Student: The target is thioredoxin from Candidatus Berkelbacteria: MPGKVEELKEKEFNDKTKKGIVLLDFWAKWCHTCKTVEPHLDEIANKYHGKMKFYKVNVNENPWLSSRFGVMSLPNILILKNGKVIEQIIGLVSKKAIEDKIKKVLL

The starting nanobody, numbered sequentially like the target, is: EVQLQESGGGLVQAGGSLRLSCAASGSIRKIYQAGWYRQAPGKQREVVAVINDSGKTYYVDSVKGRFTISRDNAKNTVYLQMNSLKPEDTAVYYCNVMLYSDDFRAEWGKGTLVTVSS

Predicted starting complex, target first:
Amino acid sequence: MPGKVEELKEKEFNDKTKKGIVLLDFWAKWCHTCKTVEPHLDEIANKYHGKMKFYKVNVNENPWLSSRFGVMSLPNILILKNGKVIEQIIGLVSKKAIEDKIKKVLL
Amino acid sequence: EVQLQESGGGLVQAGGSLRLSCAASGSIRKIYQAGWYRQAPGKQREVVAVINDSGKTYYVDSVKGRFTISRDNAKNTVYLQMNSLKPEDTAVYYCNVMLYSDDFRAEWGKGTLVTVSS
Repeated sequence: MPGKVEELKEKEFNDKTKKGIVLLDFWAKWCHTCKTVEPHLDEIANKYHGKMKFYKVNVNENPWLSSRFGVMSLPNILILKNGKVIEQIIGLVSKKAIEDKIKKVLL
Repeated sequence: EVQLQESGGGLVQAGGSLRLSCAASGSIRKIYQAGWYRQAPGKQREVVAVINDSGKTYYVDSVKGRFTISRDNAKNTVYLQMNSLKPEDTAVYYCNVMLYSDDFRAEWGKGTLVTVSS
């Protein structure tokens, strides 16, 4: 089945992100460029299905999570390895830029 | 550009109170959400309190019932009322904000030191 970027809420965060490689996409409805990035992440999530997990976090509904990671602007993409942030991508970026970071992490 | 200035810190006895202020100045970008953070010596910066645009608030467990975050949108100012202070609240306190902007962000300020003596 195709991979997807699943919505993640505060209560399930630790259980879903403490192991393996996880990408977190922080977004909000008012964020115009987040909508440009979302299709890139949908395609990437499908391509890397089974190798890592992909979640999105609505900052209005989960201000604690975004603040915990010091997320001060959107779009904001974090890559975690075993619960620790190892990469961050801020702002409007190309699909290739995101994928290059993922390839680096999966090496 | 948005600039942040924290104030209101100082030395206080355990059980005392302090009110921190964070003034945001510069661009007329509206604040989407604001937070107070603290960093004790030798520890990582941790989030203490958050308030979003709708007024919904969140607190770390260790300060619930003692600290209150609030904001004055007309003044672009964020407050942290700290009551029943404990020595473990000793830290440099920082504010930060997320703006309604894809392009603009506030940088961390210098912070304000809060020292709670036993």

Tutor: All the structures and binding changes we discuss are computational predictions, not experimental observations.

Student: The first trial is Y58H, in the binder's CDR2, where the tyrosine rests against target P63 and W64. What happens?

Tutor: Predicted binding is about the same, so the starting sequence remains the working design. Histidine keeps W64 but loses P63, while binder M98 gains contact with target W30. A smaller ring seems adequate here.

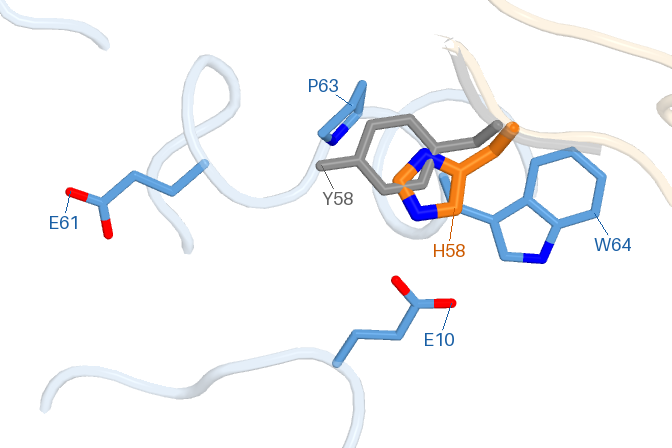
Y58H near target P63 and W64, with the old side chain gray, the new one orange and target residues blue. These views use one predicted model apiece and draw its polar contacts as dashes; the discussion ignores those that don't recur across predictions.

Student: In CDR1, Y32 lies against target W30, V59 and N60, and hydrogen-bonds to N60, including its backbone. What about Y32L?

Tutor: It is a comparable predicted binder and is not kept. Leucine only grazes V59 and N60, which suggests that the tyrosine's hydrogen bonds are dispensable.

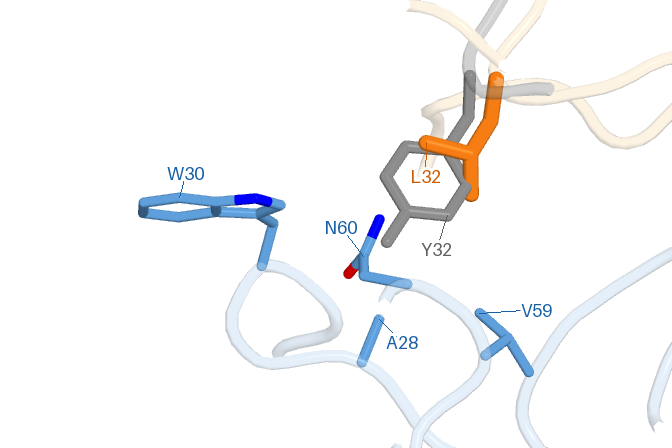
Y32L beside target W30, V59 and N60.

Student: L99, in CDR3, hardly reaches target W30. How does L99F fare?

Tutor: It gives a poorer predicted binder, so leucine stays. No reliable bound arrangement emerges, and leucine's marginal contact doesn't explain the loss.

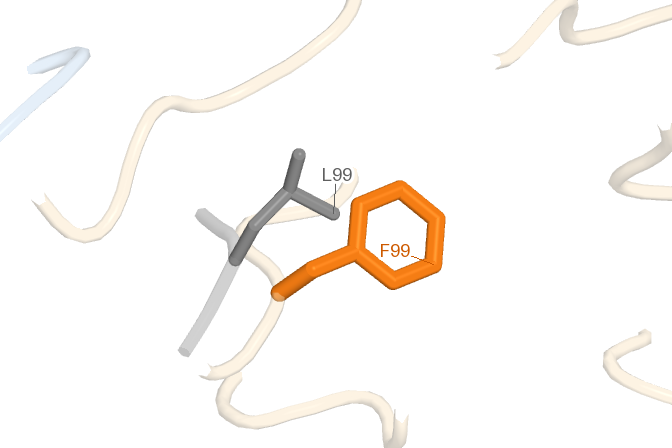
L99F, with no target residue near enough to draw.

Student: What if Y32D puts aspartate where the ring meets target W30, V59 and N60?

Tutor: That is a poorer predicted binder and is dropped. Its placement is uncertain, but a short, charged side chain probably covers the tryptophan and valine badly.

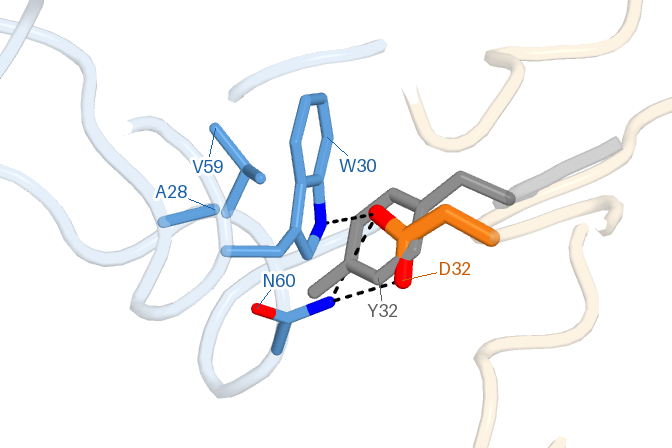
Y32D with target W30, V59 and N60.

Student: M98, in CDR3, nestles against target V71, M72 and L74. What does M98N do?

Tutor: It makes a far poorer predicted binder, and methionine stays. The complex has no dependable structure. Asparagine is shorter and polar, so it likely leaves this hydrophobic patch unfilled.

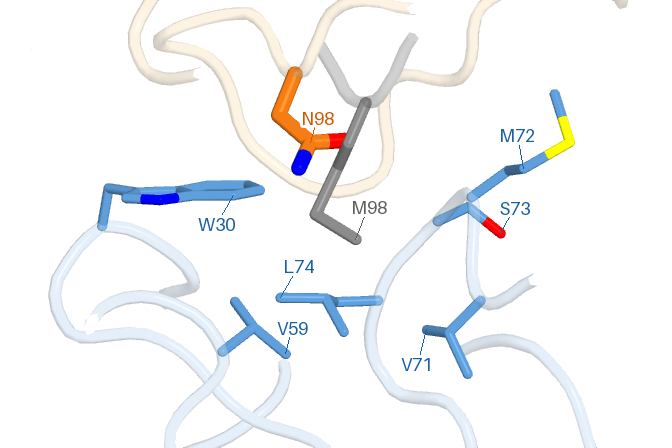
M98N among target W30, V71, M72 and L74.

Student: And Y32E, replacing the tyrosine against target W30, V59 and N60 with glutamate?

Tutor: The result is a poorer predicted binder, also discarded, with no clear position on the target. Both acids lose ground while leucine doesn't, so negative charge seems unwelcome here.

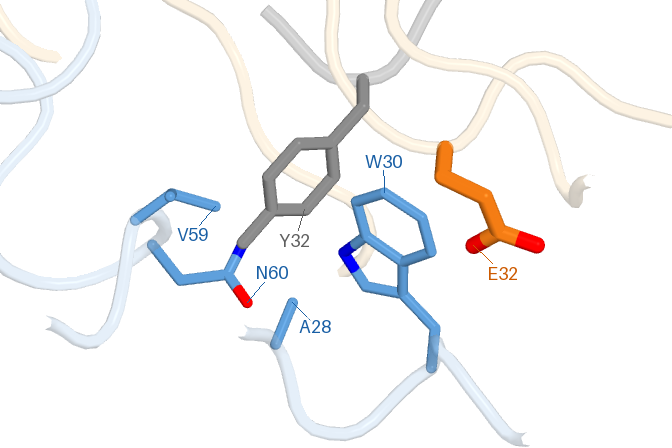
Y32E next to target W30, V59 and N60.

Student: R105, in CDR3, leans on target S73. Does R105N matter?

Tutor: It is neither a better nor a poorer predicted binder, so arginine stays. Asparagine makes no lasting target contact, while binder M98 picks up target W30. The S73 contact may contribute little.

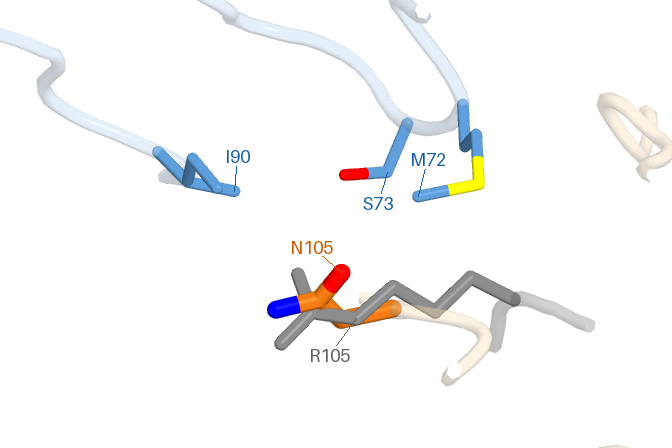
R105N near target M72, S73 and I90.

Student: M98W swaps the methionine against target V71, M72 and L74 for a large aromatic group. How does that go?

Tutor: The variant is a poorer predicted binder and is set aside. Its contacts can't be assigned reliably. Tryptophan may be too bulky and rigid for a site that accommodates flexible methionine.

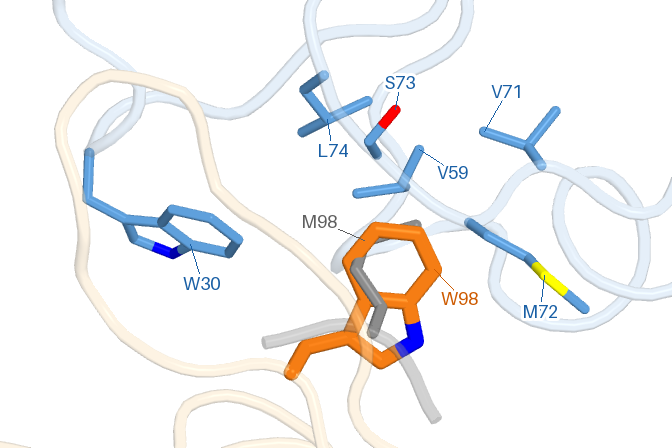
M98W among target W30, V71, M72 and L74.

Student: Y32F removes the hydroxyl from the ring that touches target W30 and V59 and hydrogen-bonds to N60. What follows?

Tutor: It is a better predicted binder and becomes the working design. Phenylalanine touches all three residues without the hydrogen bonds, and binder M98 gains target W30. The site probably favors a nonpolar ring, as the hydroxyl's bonds may not repay the cost of taking it out of water.

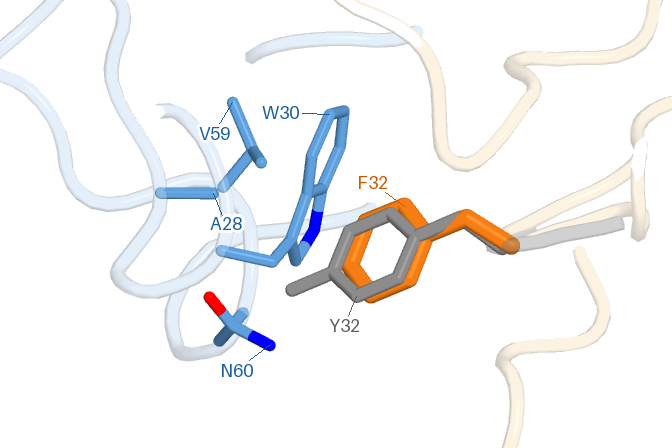
Y32F beside target W30, V59 and N60.

Student: N52, in CDR2, has no consistent contact with the target. What comes of N52D?

Tutor: A better predicted binder, so the working design now carries Y32F and N52D. Aspartate sits against target P63. Binder Q33 trades a hydrogen bond with target S66 for one with the V59 backbone, and binder Y37 reaches target M72. The gain may reflect a small resettling of the interface.

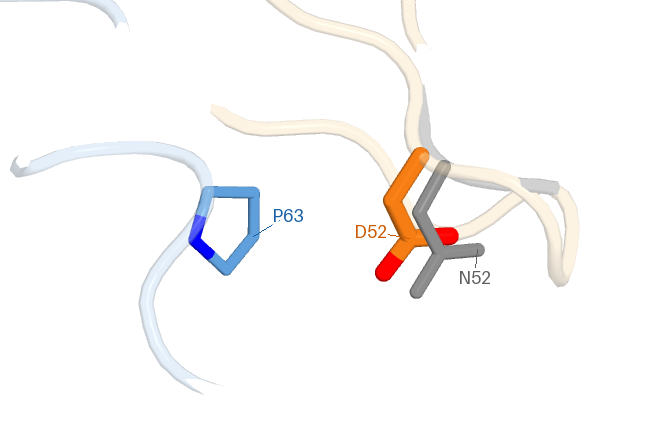
N52D with target P63.

Student: Binder M98 now touches target W30 as well as V71, M72 and L74. What does M98N do in this setting?

Tutor: Again it is a far poorer predicted binder and is rejected. No trustworthy complex emerges, and the patch still appears to need a nonpolar partner.

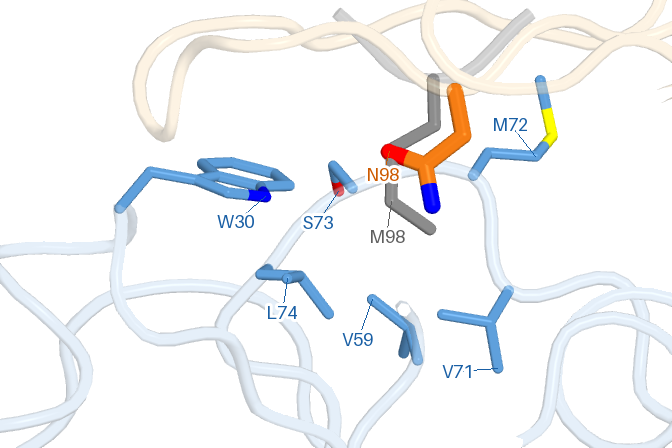
M98N shown with target W30, V71, M72 and L74.

Student: Q33, in CDR1, hydrogen-bonds to the target's V59 backbone and contacts P63. How about Q33K?

Tutor: Lysine makes a poorer predicted binder, so glutamine stays. It bonds instead to target S66, S67 and the P63 backbone. Binder Y37, V50 and M98 gain contacts, but binder D52 loses target P63, and binder V60 loses target W64. The new bonds may not offset those losses and the cost of burying a charge.

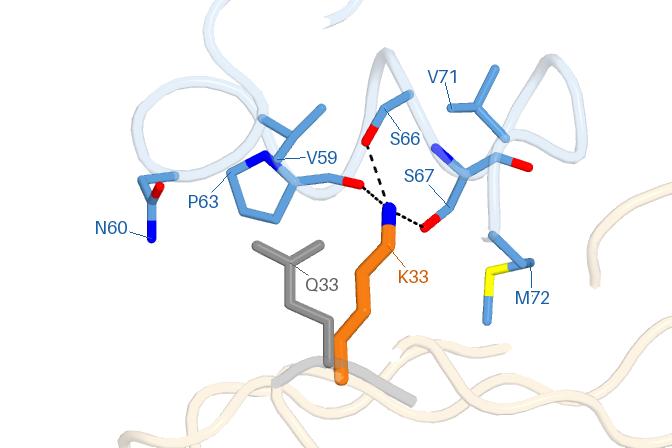
Q33K among target V59, P63, S66 and S67.

Student: D53, in CDR2, just brushes target N60. What is the effect of D53Y?

Tutor: Predicted binding holds level, and the change is not adopted. Tyrosine settles against N60, while binder Q33 switches its hydrogen bonding from target V59 to P63, S66 and S67. Added contact evidently need not bring a gain.

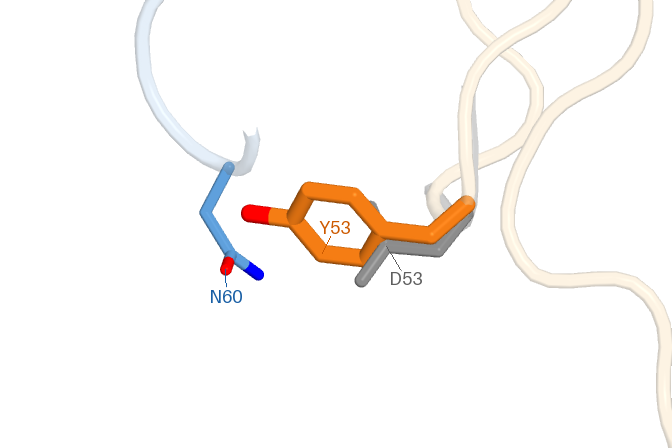
D53Y beside target N60.

Student: And D52S, where the binder's aspartate meets target P63?

Tutor: That is a similar predicted binder, so aspartate remains. Serine also touches P63, though binder Q33 loses its bond to target V59. Neither that bond nor the negative charge seems essential to the earlier gain.

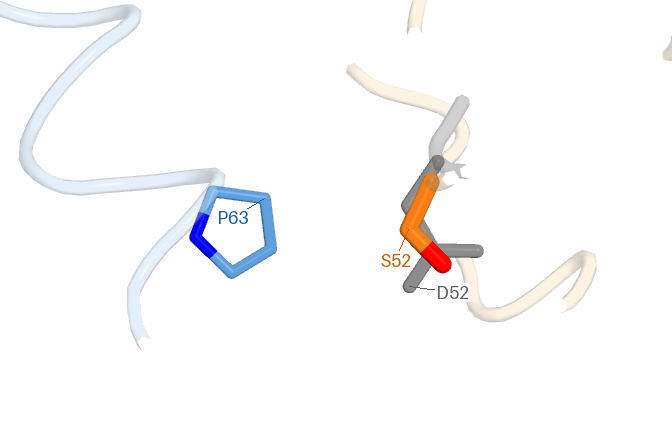
D52S next to target P63.

Student: In the working design, R105 both touches and hydrogen-bonds to target S73. What happens with R105L?

Tutor: There is little difference in predicted binding, and arginine is retained. Leucine touches S73 without the bond, and binder Y37 loses target M72. Together with R105N, this suggests a tolerant position.

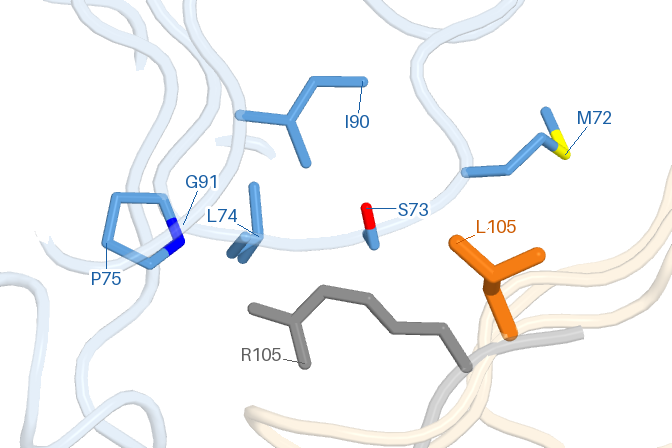
R105L near target M72, S73 and I90.

Student: Y100, in CDR3, rests on target W30. How does Y100I compare?

Tutor: It is a poorer predicted binder, so tyrosine stays. Isoleucine still meets W30, but binder D102 loses a hydrogen bond to target T33 while gaining contact with H32. Binder Q33 also shifts from target V59 to S66 and S67. A flat ring may cover the tryptophan and support the loop better than a branched chain.

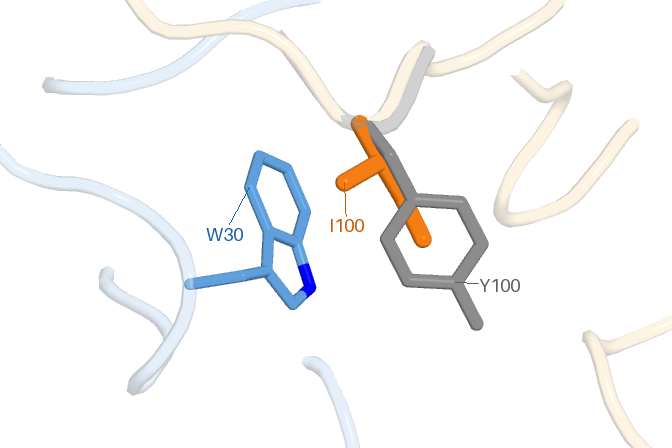
Y100I with target W30.

Student: Binder L99 still only skims target W30. What does L99F do with Y32F and N52D in place?

Tutor: This time it is a better predicted binder, and the change joins the working design. Phenylalanine also scarcely reaches W30, so contacts don't explain the gain. The same change hurt the starting design, suggesting that its effect depends on the surrounding sequence.

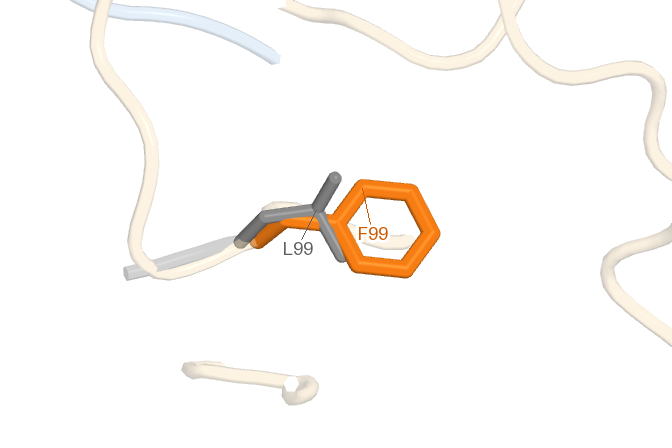
L99F, with no target residue within drawing range.

Student: N96, in CDR3, lies against target M72. What about N96I?

Tutor: It yields a far poorer predicted binder and is not kept. How it would sit on the target is unclear. Isoleucine might seem to suit a methionine neighbor, but its branching near the backbone may crowd the site, or asparagine's amide may help shape the loop.

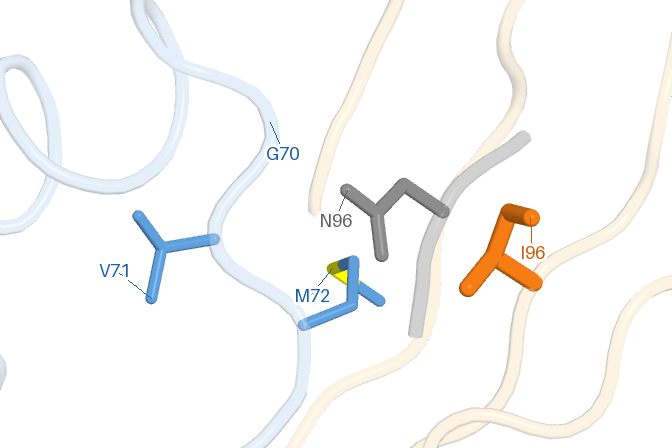
N96I beside target G70, V71 and M72.

Student: M98V puts valine where methionine contacts target W30, V71, M72 and L74. What is the result?

Tutor: A far poorer predicted binder, so methionine stays. There is no convincing bound structure. Valine is nonpolar but probably too short. Considered alongside asparagine and tryptophan, it suggests that reach and shape matter as well as hydrophobicity.

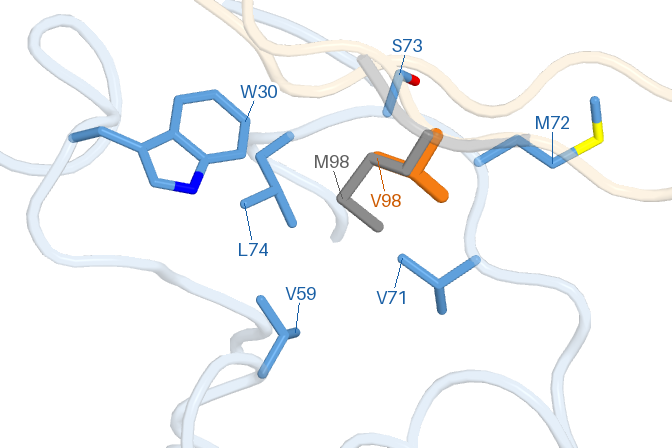
M98V laid onto the earlier design's pose, with target W30, V71, M72 and L74.

Student: Which design comes out best overall?

Tutor: The one carrying Y32F, N52D and L99F is a far better predicted binder than the start, and its interface is modelled with confidence. Its sequence is: EVQLQESGGGLVQAGGSLRLSCAASGSIRKIFQAGWYRQAPGKQREVVAVIDDSGKTYYVDSVKGRFTISRDNAKNTVYLQMNSLKPEDTAVYYCNVMFYSDDFRAEWGKGTLVTVSS

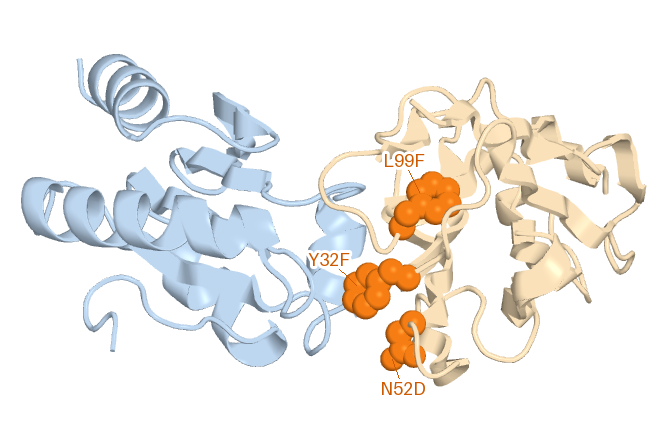
The final complex, with the target pale blue, the binder pale orange and side chains that differ from the start as orange spheres.

Student: So what does this target want from a binder?

Tutor: The predictions favor well-fitted nonpolar side chains around target W30. On the binder, that means methionine at 98, extending to target V71, M72 and L74, phenylalanine at 32, also covering target V59 and N60, and tyrosine at 100. They also favor keeping binder N96 against target M72, and binder Q33 by target V59 and P63.

Aspartate or serine at binder position 52 suits target P63. Nearby, binder V47, V50, Y58 and V60 cover target W64, while binder D102 hydrogen-bonds to target H32 and T33, though no trial tests those valines or D102. Binder positions 53, 58 and 105 tolerate the replacements tried, and phenylalanine at 99 helps only in the background containing F32 and D52.

The predictions argue against acids at binder position 32, lysine at 33, isoleucine at 96 or 100, and polar, short or very bulky side chains at 98.